Student: The target is the copper chaperone CopZ from Bacteroidota: MTTVEIFKTNVCEPRTGQRLIKKLLRHYPEARINFDLEDCDRVLRVEGRLLSSEQIAATLQNEGFECEVLN

The starting binder is a nanobody, numbered sequentially: QVQLVESGGGSVQAGGSLRLSCAASGKTYSLYRMGWFRQAPGKEREGVAALRVYGGVTYYADSVKGRFTVSLDNAKNTVYLQMNSLKPEDTALYYCAAVDPPGSRRLNPGNYDYWGQGTQVTVSA

Here is the predicted structure of the unmutated complex.
């Protein structure tokens, strides 16, 4: 079952976003992953199968960024 | 894969109000942003209002701020545009639009993938 997870982040730079997407793709190689960096919450959107919001958030947090689920 | 159907258009005198509705169906769980655009004869399509589905963040063109309100009813997958203090300049064909991946420009029609057929709004002096 395909789901969408939406996160508030503090990622500011497109190059950083691209690097984080590559890291997330290691866990979810078939996912569609996008940042909306002009958004006030600098949103991360992940669409895929068997997503773990905790794992996605931890991936960004281990890189020094804030990441929390947006509902 | 997403279908959008607008309703609520019509004719009204200047100073009046109308509420447009846009019902979404299909793969609606994936939608990230929905918005309203308008096009008057001989003019380019322009952004009016948009809403980020998650968290309810809204955006407005300067020409409609304070007069128009965009809102979302998640239970009905329906976006509304409440239009108050209407002016003849608001006369246009109004379109609902949606996108599932994030885009950078919220009121740019080029960033929206799904479109309705439009509903006419006519404001007479």
């Amino acid at each position: 079952m395909t789901t969408v997870e939406i996160f508030k982040t503090n990622v500011c730079e497109p190059r950083t976003g691209q690097r984080l997407i590559k890291k997330l793709l290691r866990h979810y190689p078939e996912a569609r992953i996008n940042f909306d960096l002009e958004d006030c919450d600098r949103v991360l959107r992940v669409e895929g199968r068997l997503l773990s919001s905790e794992q996605i958030a931890a991936t960004l947090q281990n890189e020094g960024f804030e990441c929390e689920v947006l509902n | 894969q997403v279908q959008l159907v607008e309703s609520g258009g019509g004719s009204v005198q200047a100073g009046g109000s109308l509420r447009l509705s846009c019902a979404a169906s299909g793969k609606t769980y994936s939608l990230y942003r929905m918005g309203w655009f308008r096009q008057a004869p001989g003019k380019e399509r322009e952004g009016v209002a948009a809403l980020r589905v998650y968290g309810g963040v809204t955006y407005y063109a300067d020409s409609v701020k304070g007069r128009f309100t965009v809102s979302l009813d998640n239970a009905k997958n329906t976006v509304y545009l409440q239009m108050n203090s209407l002016k003849p300049e608001d006369t246009a064909l109004y379109y609902c639009a949606a996108v599932d991946p994030p885009g950078s420009r919220r009121l740019n029609p080029g960033n929206y993938d799904y479109w309705g057929q439009g509903t006419q709004v006519t404001v007479s002096a």

All structures and binding outcomes here are computed predictions, not measurements.

Binder R105, in CDR3, has no steady target contact. Does R to N at position 105 give CopZ a stronger partner?

Tutor: No, a roughly equivalent one is predicted. The asparagine only grazes target E38, so this position seems peripheral. The starting design remains the incumbent, our best so far.

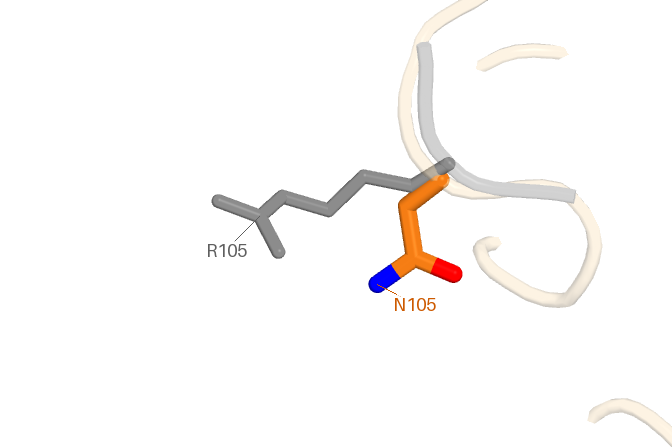
R to N at position 105 is shown with the old side chain gray and the new orange, with no target residue (blue in other close-ups) near enough to draw. Dashes in these pictures mark polar contacts in a single prediction; the text follows the consensus of the predictions, so the two can differ.

Student: Binder S30, in CDR1, makes a backbone hydrogen bond to target R45, while P101, in CDR3, brushes target R32, N34 and R45. Do S to P at position 30 and P to A at position 101 improve recognition?

Tutor: Yes, predicted recognition improves, and this mutant becomes the incumbent. P30 has no steady contact, while A101 rests against target R45. Proline may stiffen CDR1, or alanine may fit better, but neither can be credited alone.

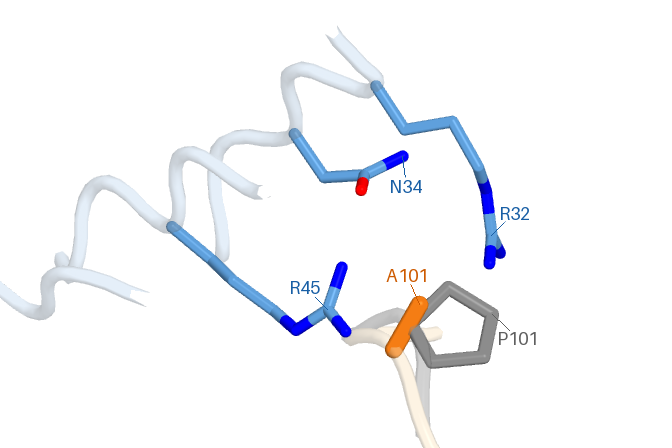
P to A at position 101 is shown with target R32, N34 and R45.

Student: Binder Y32, in CDR1, hydrogen-bonds to target D36 and lies against D36 and V43. Say we make Y to A at position 32. Gain, loss, or no real change?

Tutor: A large predicted loss, with no reliable bound arrangement. Alanine lacks both the ring and the hydroxyl, which probably anchor this loop.

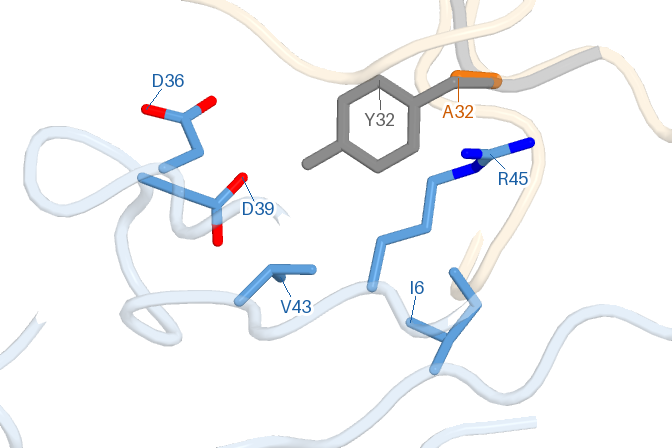
Y to A at position 32 is shown with target I6, D36, D39, V43 and R45.

Student: Binder Y54, in CDR2, sits against target I6. Does Y to W at position 54 raise, lower, or preserve binding?

Tutor: It preserves predicted binding, so the incumbent stays. Tryptophan reaches target V4 and N71 as well as I6, but the wider contact brings no evident benefit.

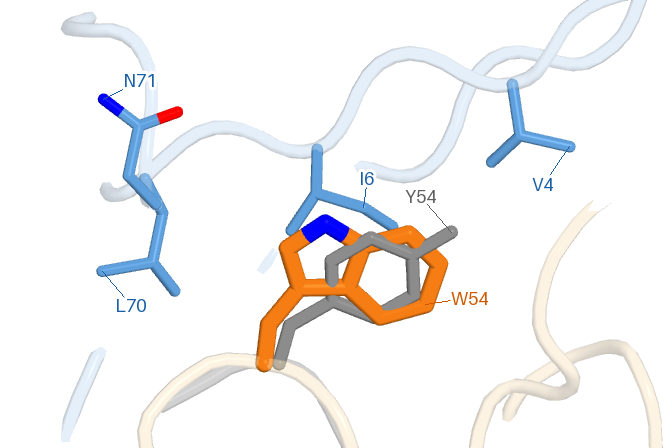
Y to W at position 54 is shown with target V4, I6, L70 and N71.

Student: Binder G55, in CDR2, only skims target N71. Rate G to R at position 55 as positive, negative, or null for affinity.

Tutor: Positive, by prediction, and the mutation joins the incumbent. Arginine lies against target L70 and hydrogen-bonds to the backbone of N71. Its length probably lets it engage the end of the target chain.

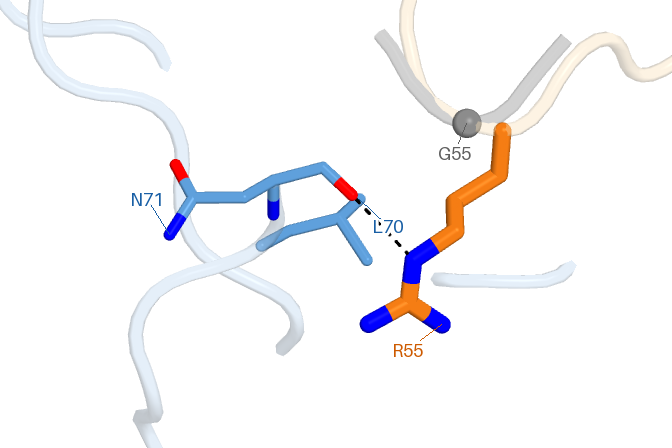
G to R at position 55 is shown with target L70 and N71.

Student: Binder G103, in CDR3, grazes target D36. Does G to A at position 103 make a stronger partner than the incumbent?

Tutor: No, an equivalent one is expected, so glycine stays. Alanine still only grazes D36, and a new contact between binder Y29 and target E47 makes no apparent difference.

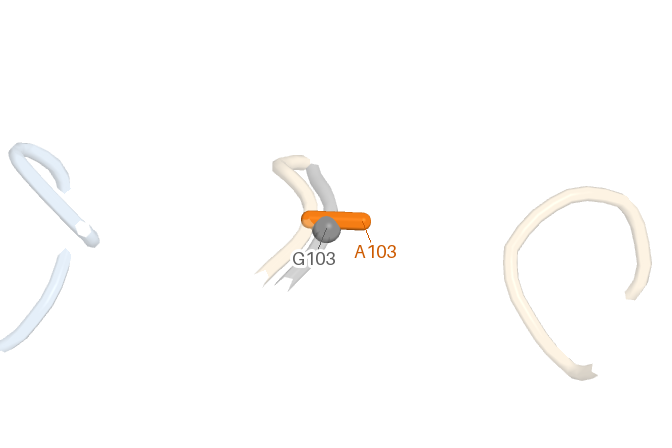
G to A at position 103 is shown with no target residue near enough to draw.

Student: Binder V57, in CDR2, rests on target C40. Does V to W at position 57 improve recognition?

Tutor: No, modelled recognition worsens sharply. Tryptophan still meets C40, but binder Y32 no longer packs against target D36. The bulky ring may shift the binder's seating.

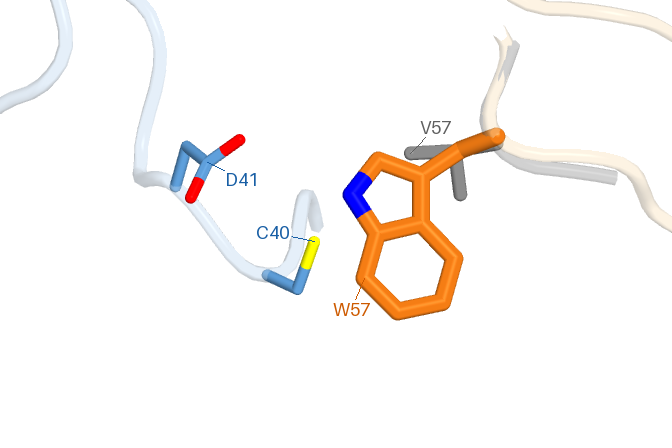
V to W at position 57 is shown with target C40 and D41.

Student: In CDR3, binder P102 nestles against target N34, F35, D36 and R45, and binder S104 brushes target E38. Say we make P to E at position 102 and S to I at position 104. Gain, loss, or no real change?

Tutor: A large computed loss, with no convincing docked structure. Replacing a snug proline with a negative charge beside target D36 is a plausible cause, though isoleucine may contribute.

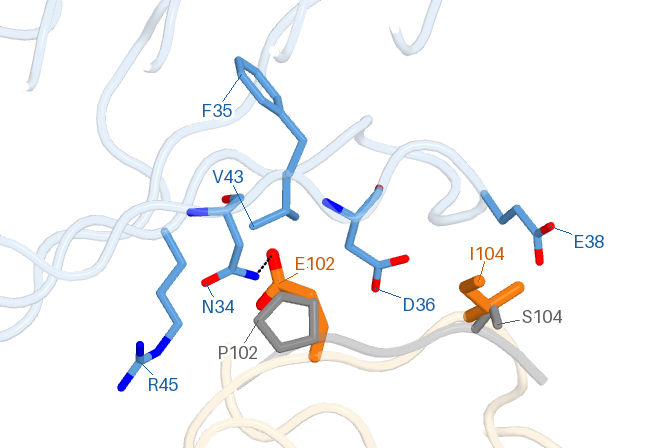
P to E at position 102 and S to I at position 104 are shown with target N34, F35, D36, E38, V43 and R45.

Student: Binder Y54 still contacts target I6. With arginine now next door, does Y to W at position 54 raise, lower, or preserve binding?

Tutor: It again preserves predicted binding, and tyrosine stays. Tryptophan covers target V4, I6, L70 and N71, and binder Y32 also reaches I6. More contact need not mean a better design.

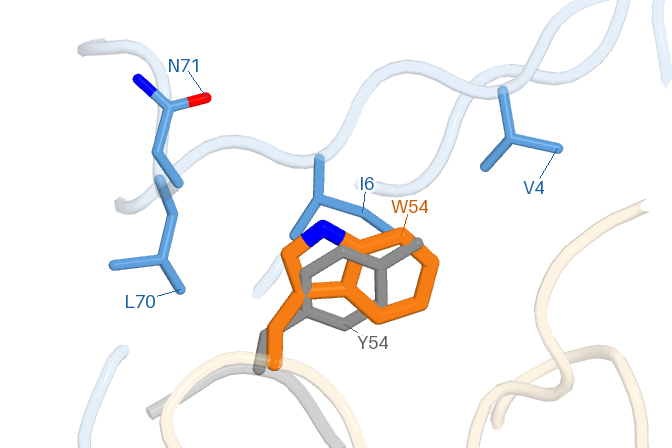
Y to W at position 54 is shown with target V4, I6, L70 and N71.

Student: Binder R106, in CDR3, hydrogen-bonds to the backbone of target E38. How do you rate R to Y at position 106 for affinity?

Tutor: Negative, by prediction. Tyrosine lies against target D36 and hydrogen-bonds to it and to the D39 backbone. However, binder Y32 loses its hold on D36, and binder A101 leaves target R45. The newcomer may compete with Y32.

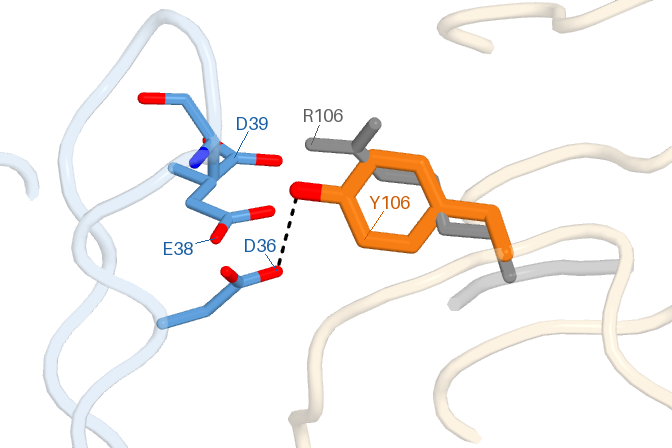
R to Y at position 106 is shown with target D36, E38 and D39.

Student: Binder R52, in CDR2, rests against target D39 and forms salt bridges with D39 and D41, while binder Y54 touches target I6. Do R to K at position 52 and Y to L at position 54 make a stronger partner?

Tutor: No, a far weaker one is predicted, with no dependable placement. Lysine keeps the charge but may not span both aspartates as arginine's broad tip does. Losing the aromatic ring could also matter.

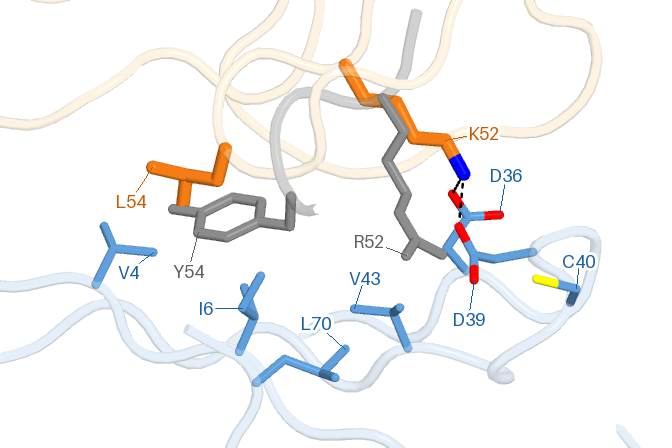
R to K at position 52 and Y to L at position 54 are shown with target V4, I6, D36, D39, C40, V43 and L70.

Student: Binder D100, in CDR3, forms a salt bridge with target R32 and a backbone hydrogen bond to R45, but sits near the target's like-charged E47. Does D to F at position 100, with R to K at position 52 at the aspartate pair, improve recognition?

Tutor: No, predicted recognition worsens greatly, again without a trustworthy complex. Both mutants carrying K52 fare badly, which casts suspicion on lysine without isolating it, since phenylalanine also cannot form the bridge to target R32.

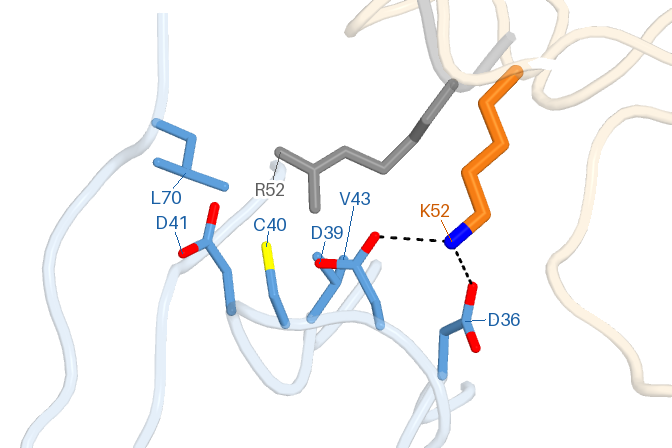
R to K at position 52 is shown with target D36, D39, C40, D41, V43 and L70.

Student: Binder Y32 holds target D36 and V43, and binder S104 skims target E38. Say we make Y to W at position 32 and S to G at position 104. Gain, loss, or no real change?

Tutor: A large modelled loss. Tryptophan meets target I6 and V43 but not D36, and glycine has no steady contact. Binder P102 gains target V43 and binder G103 makes a backbone hydrogen bond to D36, yet binder R33 loses its salt bridge to D36, and binder Y59 its hydrogen bond to target D39. The larger ring or a looser CDR3 may disturb this polar network.

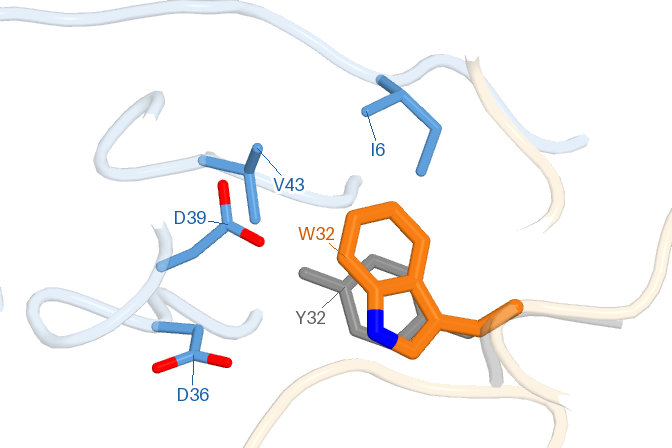
Y to W at position 32 is shown with target I6, D36, D39 and V43.

Student: Binder Y54 touches target I6, and binder R106 bonds to the target's E38 backbone. Do Y to F at position 54 and R to T at position 106 raise, lower, or preserve binding?

Tutor: They lower predicted binding. Phenylalanine keeps the I6 contact, whereas threonine makes no lasting contact. The lost backbone bond is the likelier cause, though the mutations are not separated.

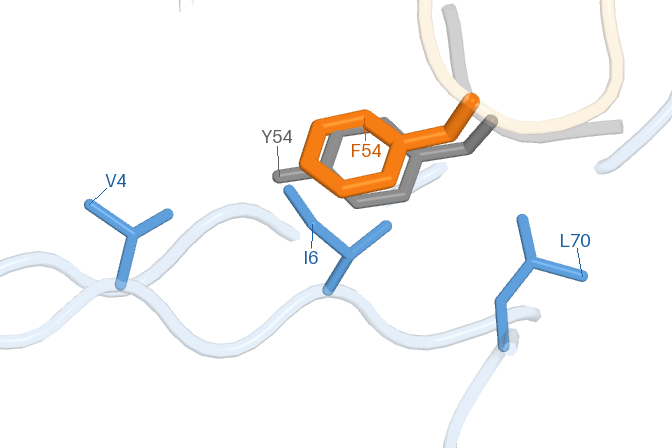
Y to F at position 54 is shown with target V4, I6 and L70.

Student: Binder Y29, in CDR1, leans on target V4. Rate Y to K at position 29 for affinity.

Tutor: Positive, as computed, making this the incumbent. Lysine lies against target E47 and forms a salt bridge with it, apparently outweighing repulsion from target R32 and R45. Binder D100 is no longer close to E47, and binder P30 and Y32 gain contacts with target V4 and I6, respectively.

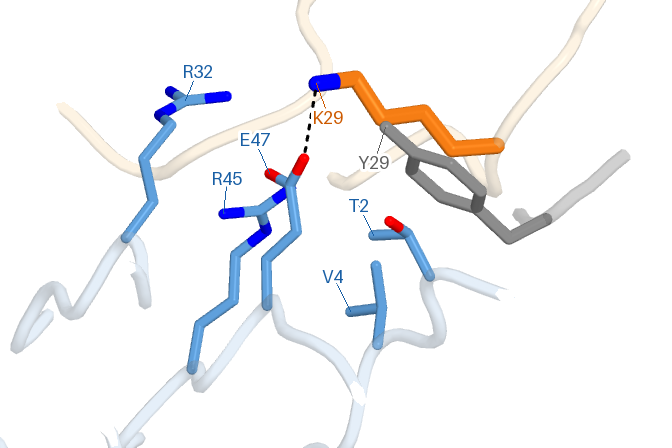
Y to K at position 29 is shown with target T2, V4, R32, R45 and E47.

Student: Binder S104 lightly brushes target E38. Does S to N at position 104 make a stronger partner?

Tutor: No, an equivalent one is predicted, so serine stays. Asparagine also just brushes E38, and although binder R106 now rests against that residue, this seems to add little.

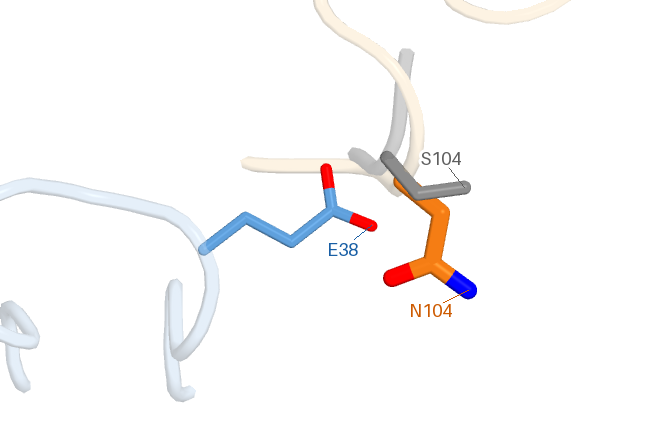
S to N at position 104 is shown with target E38.

Student: Binder R55 lies along target L70 and N71 and bonds to the N71 backbone, while V99, in CDR3, has no steady contact. Do R to G at position 55 and V to R at position 99 improve recognition?

Tutor: No, expected recognition worsens sharply. Glycine makes only a backbone hydrogen bond with N71, and R99 finds no steady target partner. Binder R106 gains a salt bridge to target D36, but binder Y32 loses D36 and binder D100 loses its bridge to target R32. Undoing a helpful mutation probably costs something, and R99 may also distort CDR3.

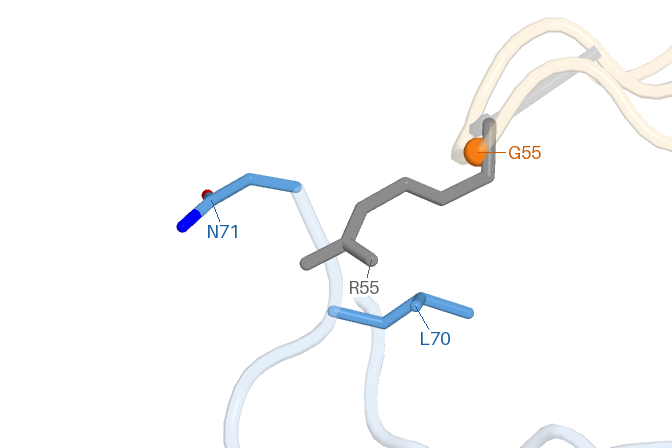
R to G at position 55 is shown with target L70 and N71.

Student: Which design is best overall?

Tutor: The incumbent carrying S to P at position 30, P to A at position 101, G to R at position 55 and Y to K at position 29. It is predicted to be far better than the start, with a confidently modelled interface: QVQLVESGGGSVQAGGSLRLSCAASGKTKPLYRMGWFRQAPGKEREGVAALRVYRGVTYYADSVKGRFTVSLDNAKNTVYLQMNSLKPEDTALYYCAAVDAPGSRRLNPGNYDYWGQGTQVTVSA

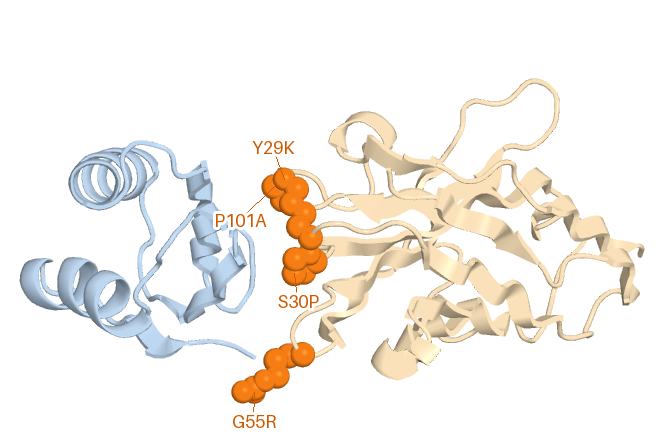
The final complex is shown with the target pale blue, the binder pale orange and side chains that differ from the start as orange spheres.

Student: What does this target want from a binder?

Tutor: The predictions favor positive charges and hydrogen-bond donors facing the target's acidic stretch: binder Y32 and R33 at D36, binder R52 at D39 and D41, binder Y59 at D39, and binder R106 at the E38 backbone. On the target's strands, they favor matched charges, with binder K29 opposite E47 and binder D100 opposite R32.

Compact side chains suit the close packing at binder P30, V57, A101 and P102, while a long arginine at 55 reaches target L70 and N71. Binder position 54 accepts tyrosine or tryptophan against target I6.

The predictions argue against great bulk at binder position 57, replacing binder Y32 or R106, and new contacts made at the expense of Y32's hold on target D36. Binder R52, D100 and P102 also look worth keeping, though that evidence comes only from paired mutations.